# Designing a minibinder against a probable Fe(2+)-trafficking protein

The starting design is a helical minibinder of 86 residues that rests mainly on its third helix, with support from its fourth. Its target is a probable Fe(2+)-trafficking protein from Enterobacterales. Every structure and binding effect described here is a computational prediction, not a measurement.

Target sequence: MKKKFFCTFLNQTSEQLDFPPYPGALGIRIHNHISKEAWKIWQNYQTVLINEKKLNMININDRKLIEKKMIDFLFKKNQN

Starting binder: SPAEEARRVAALLKLLDEFVEVAKKLADPKDRRDFLQSGRDLREARATAEEIAVALVLLLQQMIQATKSEEIKRQATSIARRVVAQ

Here is the predicted structure of the unmutated complex.
């Protein structure tokens, strides 16, 4: 049986990710609060964001934009 | 596109080499003591390792989302887990 916990994004009990999906303190925060289902939703949005804005992961400013969007998406109310 | 995927793989391999080198200096007690001769150097090395780890994880996520190969997904997921763990 997969580990279940309260997902703050879905506001319901859901399956926890097997391991932190991102480095550092943010990764630990995501692992502790964001479910596997919620993370998949973000991954789909991240792909759209990268394609629409033509982001390049080698560019540090592009990585910082993604990280800011990740935090806002998962933990805060998103702006339209 | 096979050419774009090949470029991402090449960038990934280069970043992995850089990550391994910095991680070895931070993890090895002998090498870590060399870094402790300068507090600035240790702080810079940790920041560099974190930035490389983020780039690696984001590239791996792109590969996982783009590929139909279960083997590539499995390998990329395993690498991402190890990068995040250190």
């Amino acid at each position: 049986m997969k580990k279940k916990f309260f997902c703050t994004f879905l506001n319901q009990t859901s399956e926890q990710l097997d391991f932190p999906p991102y480095p550092g303190a943010l990764g630990i925060r995501i692992h502790n609060h964001i479910s596997k289902e919620a993370w998949k939703i973000w991954q789909n949005y991240q792909t759209v964001l990268i394609n629409e804005k033509k982001l390049n992961m080698i560019n540090i400013n592009d990585r910082k934009l993604i990280e800011k969007k990740m935090i806002d998406f998962l933990f805060k109310k998103n702006q339209n | 596109s096979p050419a774009e995927e090949a470029r991402r793989v090449a960038a990934l391999l280069k970043l992995l080499d850089e990550f391994v080198e910095v991680a070895k200096k931070l993890a090895d007690p002998k090498d870590r003591r060399d870094f402790l001769q300068s507090g600035r150097d240790l702080r810079e090395a940790r920041a560099t390792a974190e930035e490389i780890a983020v780039a690696l994880v984001l590239l791996l996520q792109q590969m996982i989302q783009a590929t139909k190969s279960e083997e590539i997904k499995r390998q990329a997921t395993s690498i991402a887990r190890r990068v995040v763990a250190q």

Along the binder's helix 3, Ala53, Val54 and Val57 cover the target's Pro23, while Leu58 sits among the target's Met57, Arg63 and Ile66. The binder's Gln61 hydrogen-bonds to the target's Gln43, Gln46 and Pro21 backbone, and its Gln65 to Asn44 and Thr47. Helix 4 lies against the target loop running from Phe19 to Pro23.

Each round modifies the current lead, the best design so far, and is compared with it.

## Helices 3 and 4 and the target's proline-rich loop

Is predicted binding worse or better with Gln75Leu, at a helix 4 position that has no lasting contact with the target? Neither; it is essentially unchanged, and the starting design remains the lead. Leucine makes no steady contact either, so the added hydrophobic surface probably has no partner.

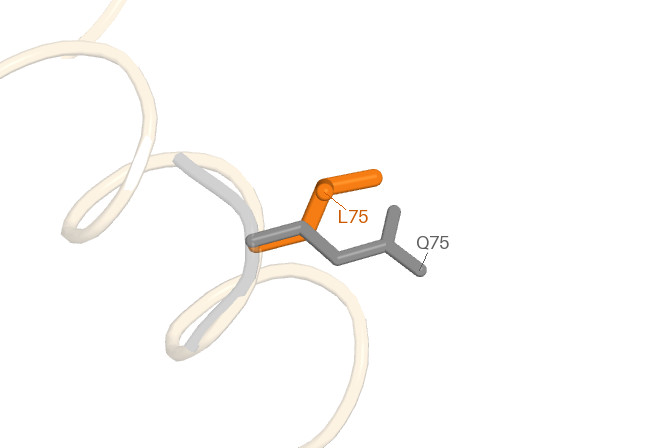
Gln75Leu, with no target residue near enough to draw; close-ups show old side chains in gray, new ones in orange and target residues in blue. These views use one predicted model apiece and draw its polar contacts as dashes; the discussion ignores those that don't recur across predictions.

If the binder carried Leu58Lys, replacing the helix 3 leucine that nestles against the target's Met57, Arg63 and Ile66, would its modelled binding get stronger? No, it would weaken sharply, and the lead stays. The variant cannot be placed on the target with confidence. A likely reason is that lysine brings a charge into a largely nonpolar site, beside an already positive arginine.

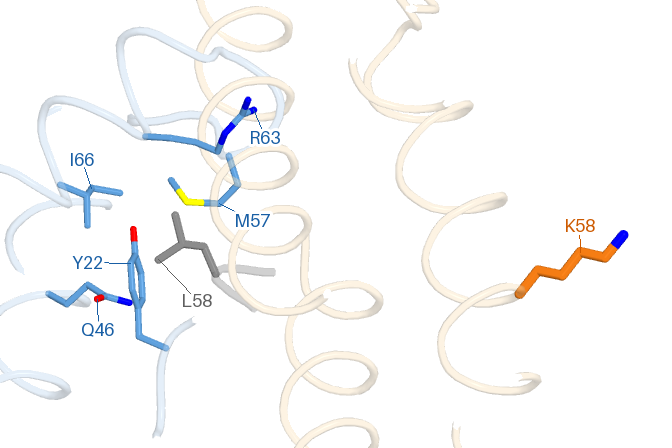
Leu58Lys, superimposed on the earlier design's placement, with the target's Tyr22, Gln46, Met57, Arg63 and Ile66.

If we introduce Arg81Gln on helix 4, where arginine leans on the target's Phe19, should we expect the binder to improve? No, expect no meaningful change, so arginine stays. Glutamine still lies against Phe19, which suggests that the ring needs a side chain to rest on more than it needs a positive charge.

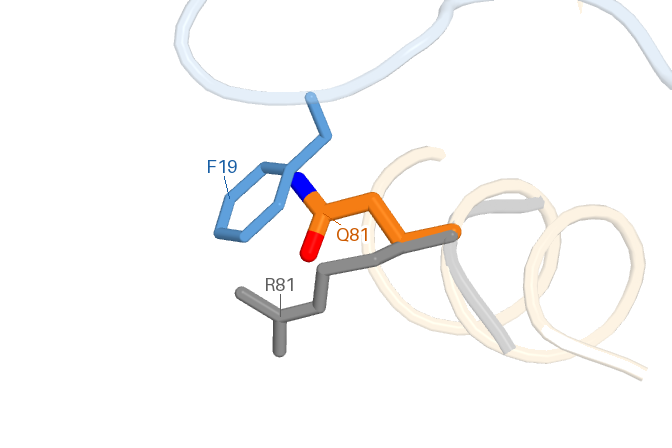
Arg81Gln beside the target's Phe19.

Near the end of helix 4, Val84 touches the target's Pro20, Tyr22 and Pro23. Is the computed effect of Val84Tyr on affinity enhancing, neutral or detrimental? Strongly enhancing, and this variant becomes the current lead. Of those partners, tyrosine keeps only Pro20, but the binder's Asp41 and Leu42 on helix 2 now reach the target's Ile58. Aromatic rings pack well on proline, and the larger residue may also shift the binder enough to engage helix 2.

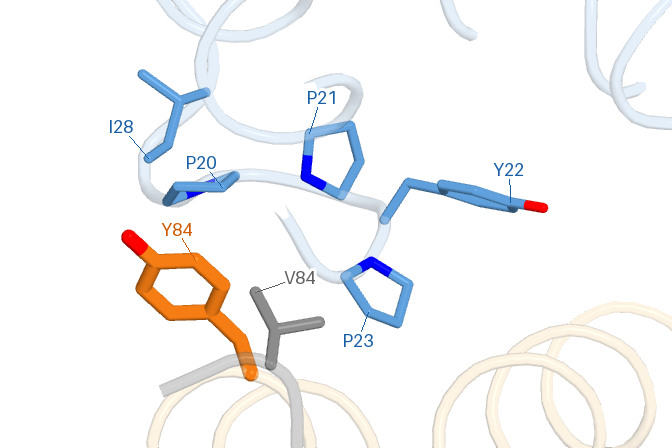
Val84Tyr with the target's Pro20, Pro21, Tyr22, Pro23 and Ile28.

Does Arg81Gly, which removes the side chain resting on the target's Phe19, make predicted binding worse or better? Much worse, and it is dropped. Glycine loses Phe19, the binder's Asp41 and Leu42 leave the target's Ile58, and its Gln61 loses the hydrogen bond to the target's Gln43. The binder's Ala11 meets Ile58 instead. Since glutamine was tolerated here, the likely problem is the missing side chain, perhaps compounded by glycine's tendency to loosen helices.

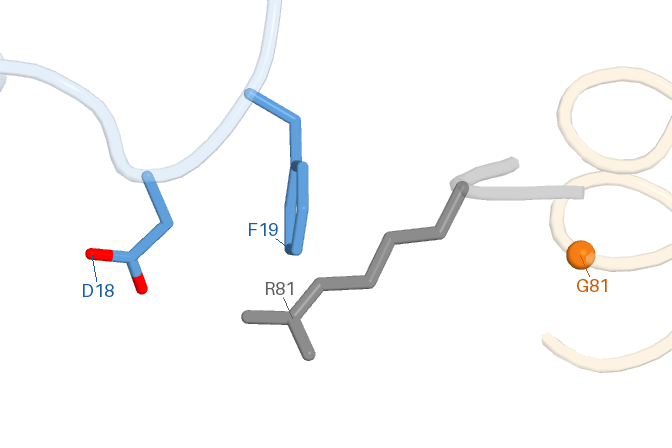
Arg81Gly with the target's Asp18 and Phe19.

In the current lead, Val57 touches the target's Pro23, Leu58 its Met57 and Arg63, and Arg81 its Phe19. Would modelled binding strengthen with Val57Phe/Leu58Ala/Arg81Tyr? No, it would fall steeply, so none is kept. No reliable bound arrangement emerges. Phenylalanine may crowd the proline and alanine may leave a hollow, but the damage cannot be assigned to any single substitution.

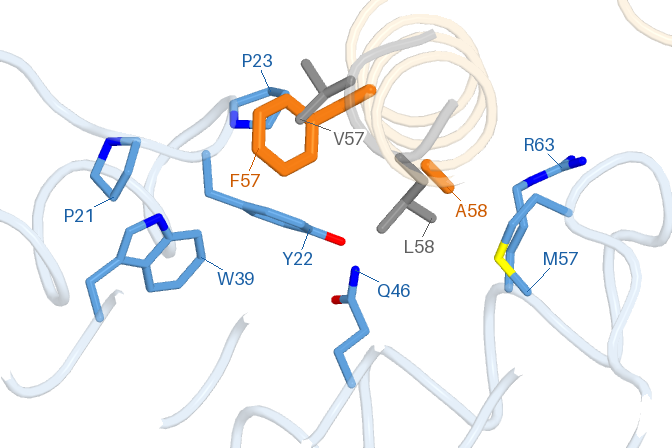
Leu58Ala and Val57Phe with the target's Pro21, Tyr22, Pro23, Trp39, Gln46, Met57 and Arg63.

Should we expect an improvement from Leu58Glu, which puts an acid where leucine meets the target's Met57 and Arg63? No, expect a large decline; leucine stays. Although glutamate might in principle pair with Arg63, the prediction finds no convincing way to seat this binder. With both charges faring badly, the site appears to need nonpolar packing.

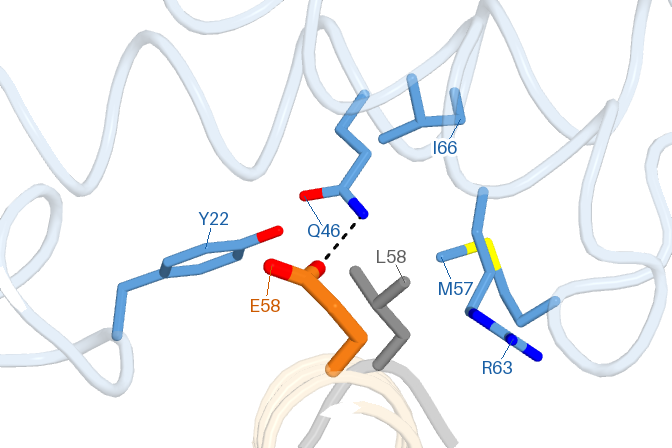
Leu58Glu with the target's Tyr22, Gln46, Met57, Arg63 and Ile66.

## The edges of the interface and the outer surface

The binder's Gln37 on helix 2 has no steady partner, Glu51 on helix 3 grazes the target's Ile60 and Arg63, and Tyr84 rests on its Pro20. How would you classify the predicted effect of Gln37Asn/Glu51Asp/Tyr84Val on affinity? Detrimental, and the lead is unchanged.

Asn37 remains out of contact and Asp51 still only brushes its neighbors. Val84 recovers the target's Tyr22 and Pro23, and the binder's Gln65 gains hydrogen bonds to Thr47 and the Gln43 backbone. However, Asp41 and Leu42 lose the target's Ile58, which Ala11 touches instead. That loss plausibly matters, though the substitutions are not separated here.

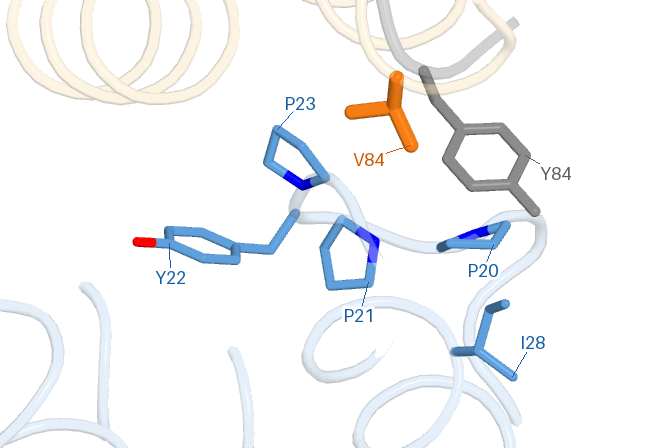
Tyr84Val with the target's Pro20, Pro21, Tyr22, Pro23 and Ile28.

Arg46, in the binder's loop between helices 2 and 3, has no stable contact with the target. Is computed binding worse or better with Arg46Asp? Neither, and the substitution is not carried forward. Aspartate also stays clear of the target, probably explaining why even a charge reversal matters so little.

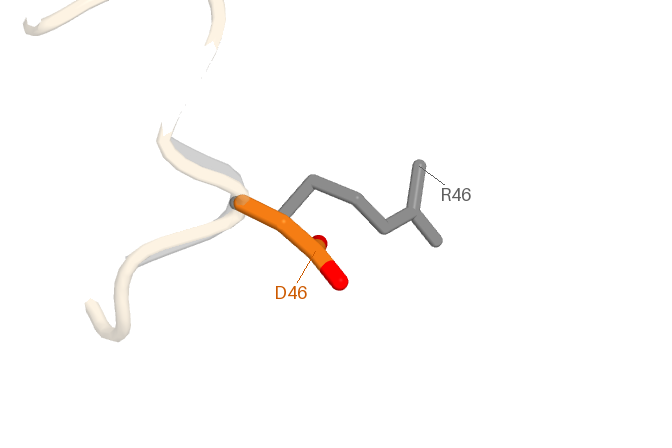
Arg46Asp, with no target residue close enough to show.

If the binder carried Leu12Asn, at a helix 1 position that does not engage the target, would predicted binding get stronger? No, it would stay about the same, and the lead holds. Asparagine finds no partner either, so this shift from nonpolar to polar seems to lie outside the interface.

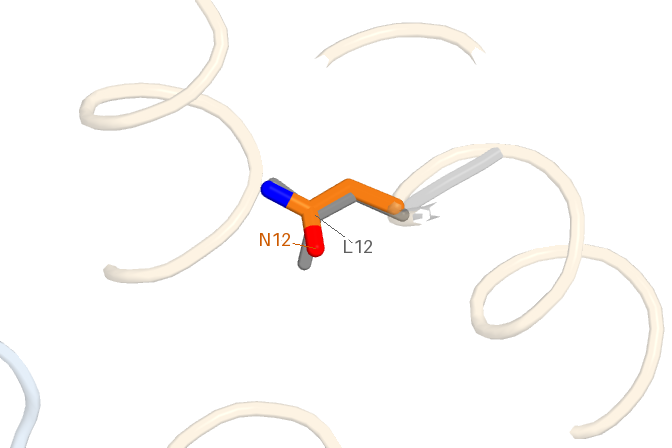
Leu12Asn, with no target residue within drawing range.

## The surface around the target's Ile50, Met57 and Ile58

On helix 3, Gln62 lies against the target's Ile50. Should we expect Gln62Met to improve the binder? No, expect no real change, and glutamine is retained. Methionine keeps Ile50 and also reaches the target's Met57. It suits these nonpolar neighbors, but an added contact need not bring a predicted gain.

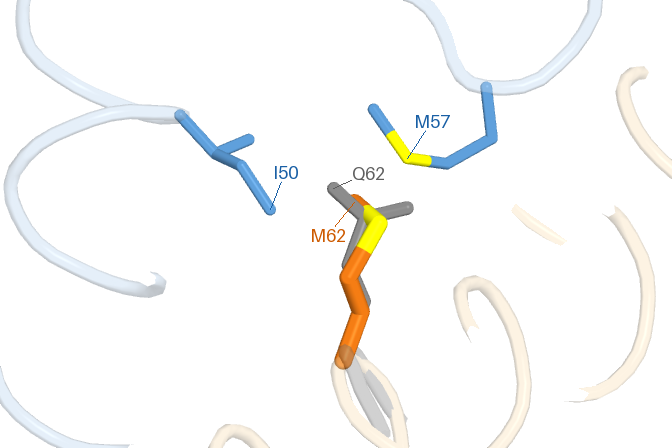
Gln62Met with the target's Ile50 and Met57.

Is Asp41Asn, at a helix 2 residue that touches the target's Ile58, predicted to be enhancing, neutral or detrimental for affinity? Strongly detrimental, so aspartate stays. Asn41 makes no steady contact, and the neighboring Leu42 also loses Ile58. The acid may help position this end of helix 2, but the contacts do not explain why such a similar side chain costs so much.

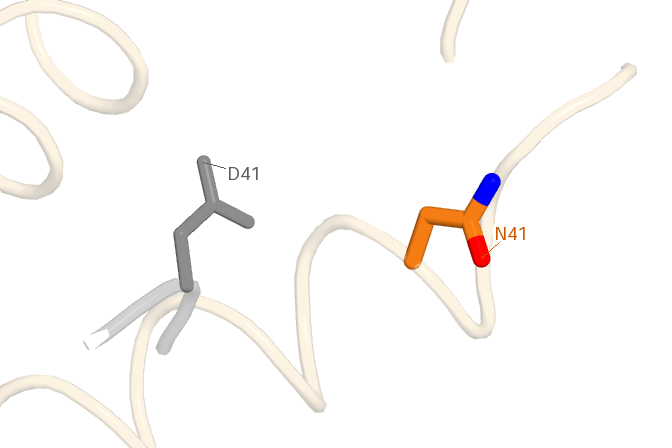
Asp41Asn, with the earlier binder superimposed on the new placement and no target residue near enough to draw.

The binder's Leu42 touches the target's Ile58, Glu51 skims its Ile60 and Arg63, and Gln62 meets its Ile50. Is modelled binding worse or better with Leu42Met/Glu51Ala/Gln62Gly? Far worse, and the set is discarded. The binder's position on the target becomes uncertain. Glycine could both remove the Ile50 contact and destabilize helix 3, although either companion substitution could contribute.

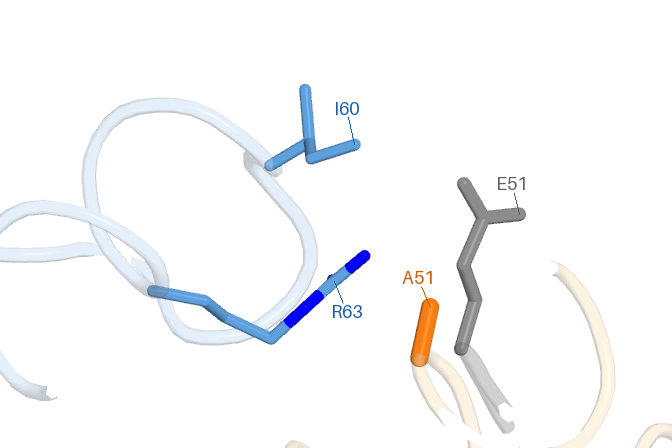
Glu51Ala with the target's Ile60 and Arg63.

Neither Leu12 on helix 1 nor Ala45 in the loop after helix 2 holds a contact with the target, while Tyr84 sits on its Pro20. If the binder carried Leu12Asn/Ala45Lys/Tyr84Val, would predicted binding get stronger? Yes, it would, and all three substitutions pass into the new lead.

Asn12 remains out of contact, but Lys45 reaches the target's Ile58, presumably using its long hydrocarbon stem. Val84 again covers Pro20, Tyr22 and Pro23, and the binder's Gln65 hydrogen-bonds to the target's Asn44 and Thr47. This time Asp41 and Leu42 stay on Ile58. Lys45 may secure that patch without help from tyrosine, but it is not tested alone.

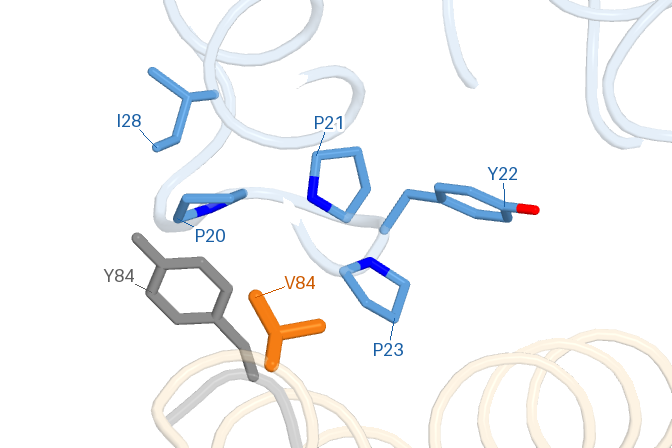
Tyr84Val among the target's Pro20, Pro21, Tyr22, Pro23 and Ile28.

## The face of helix 3 and its flanks

In the current lead, Ser38 on helix 2 just brushes the target's Ile58, and Leu58 sits against its Met57, Arg63 and Ile66. Gln61 packs against the target's Gln43 and hydrogen-bonds to Gln43, Gln46 and the Pro21 backbone. Should we expect Ser38Val/Leu58Trp/Gln61His to improve the binder? No, expect a steep decline, leaving the lead in place.

Val38 settles against the target's Ile58, and Trp58 adds Tyr22 and Gln46 to leucine's partners. His61 still touches Gln43 but makes none of glutamine's hydrogen bonds. Their loss, crowding by tryptophan, or both could be responsible.

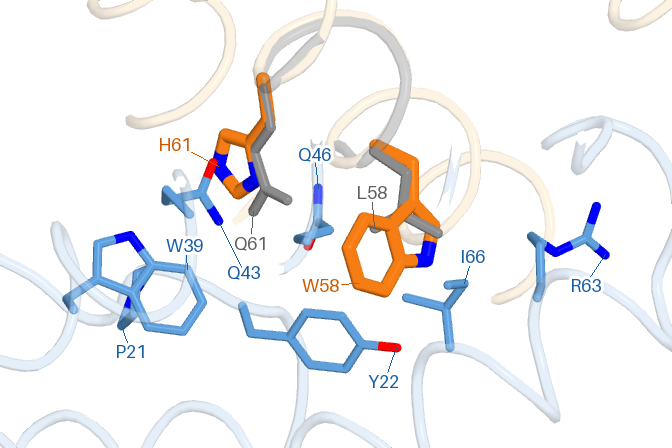
Leu58Trp and Gln61His with the target's Pro21, Tyr22, Trp39, Gln43, Gln46, Arg63 and Ile66.

Gln62 still rests on the target's Ile50. In this lead, is the computed effect of Gln62Met on affinity enhancing, neutral or detrimental? Neutral, and it is not adopted. Methionine again touches both Ile50 and Met57 of the target, suggesting that either long side chain serves here.

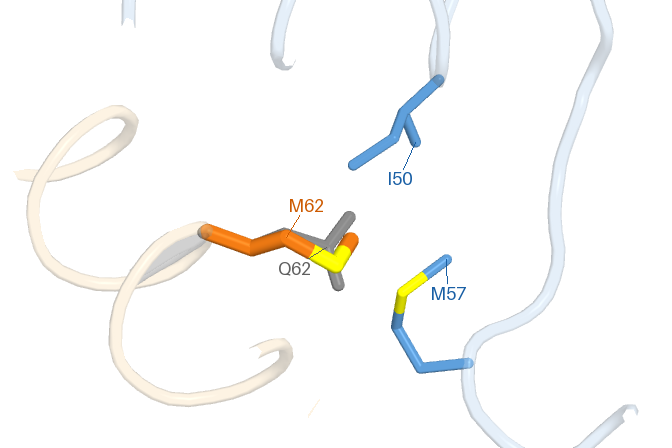
Gln62Met alongside the target's Ile50 and Met57.

The binder's Ala53 on helix 3 touches the target's Pro23, Leu58 its Met57, Arg63 and Ile66, and Thr77 on helix 4 its Phe19. Is predicted binding worse or better with Ala53Thr/Leu58Trp/Thr77Met? Much worse, and the lead stands.

Thr53 and Met77 keep the same partners, while Trp58 again extends to Tyr22 and Gln46. The binder's Val54 loses the target's Tyr22 and Pro23, its Leu59 slides from Met57 to Ile58, and its Ser38 also packs against Ile58. Helix 3 seems to be displaced. Tryptophan, shared with the earlier combination that also declined, is a reasonable suspect, though never isolated.

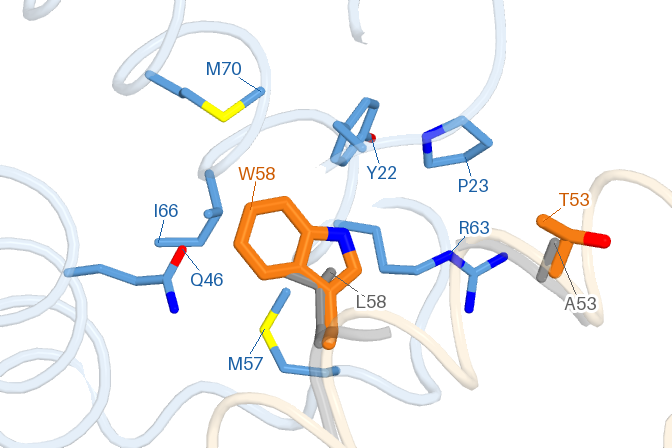
Leu58Trp and Ala53Thr with the target's Tyr22, Pro23, Gln46, Met57, Arg63, Ile66 and Met70.

## What this target wants from a binder

The best design overall comes from the Leu12Asn/Ala45Lys/Tyr84Val round. With valine restored, it differs from the start only by Leu12Asn/Ala45Lys, yet it is predicted to bind far better, with a confidently modelled interface.

Final binder: SPAEEARRVAANLKLLDEFVEVAKKLADPKDRRDFLQSGRDLREKRATAEEIAVALVLLLQQMIQATKSEEIKRQATSIARRVVAQ

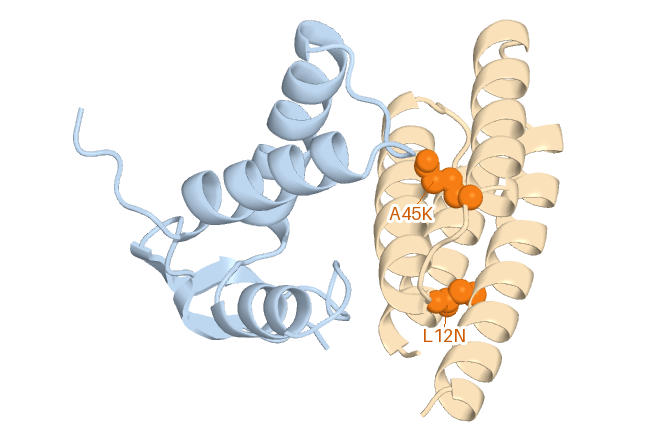
The whole final complex, with the target in pale blue, the binder in pale orange and side chains that differ from the start as orange spheres.

The predictions favor a closely fitted helix 3. Binder position 58 suits a medium-sized nonpolar residue, leucine, against the target's Met57, Arg63 and Ile66. Compact Ala53, Val54 and Val57 cover the target's Pro23, while the amides of Gln61 and Gln65 supply hydrogen bonds. Position 62 accepts glutamine or methionine against the target's Ile50.

On the flanks, they favor holding the target's Ile58 with the binder's Asp41, Leu42 and Lys45, and covering its Phe19 with a long side chain at position 81, arginine or glutamine. At position 84, tyrosine beats valine in the starting design, but valine serves well alongside Asn12 and Lys45. The single substitutions tried at binder positions 12, 46 and 75 make little difference.

The predictions argue against a charge at binder position 58, glycine at 81 and asparagine at 41. Less certainly, since the evidence comes from combinations, they also disfavor alanine or tryptophan at 58, histidine at 61 and glycine at 62.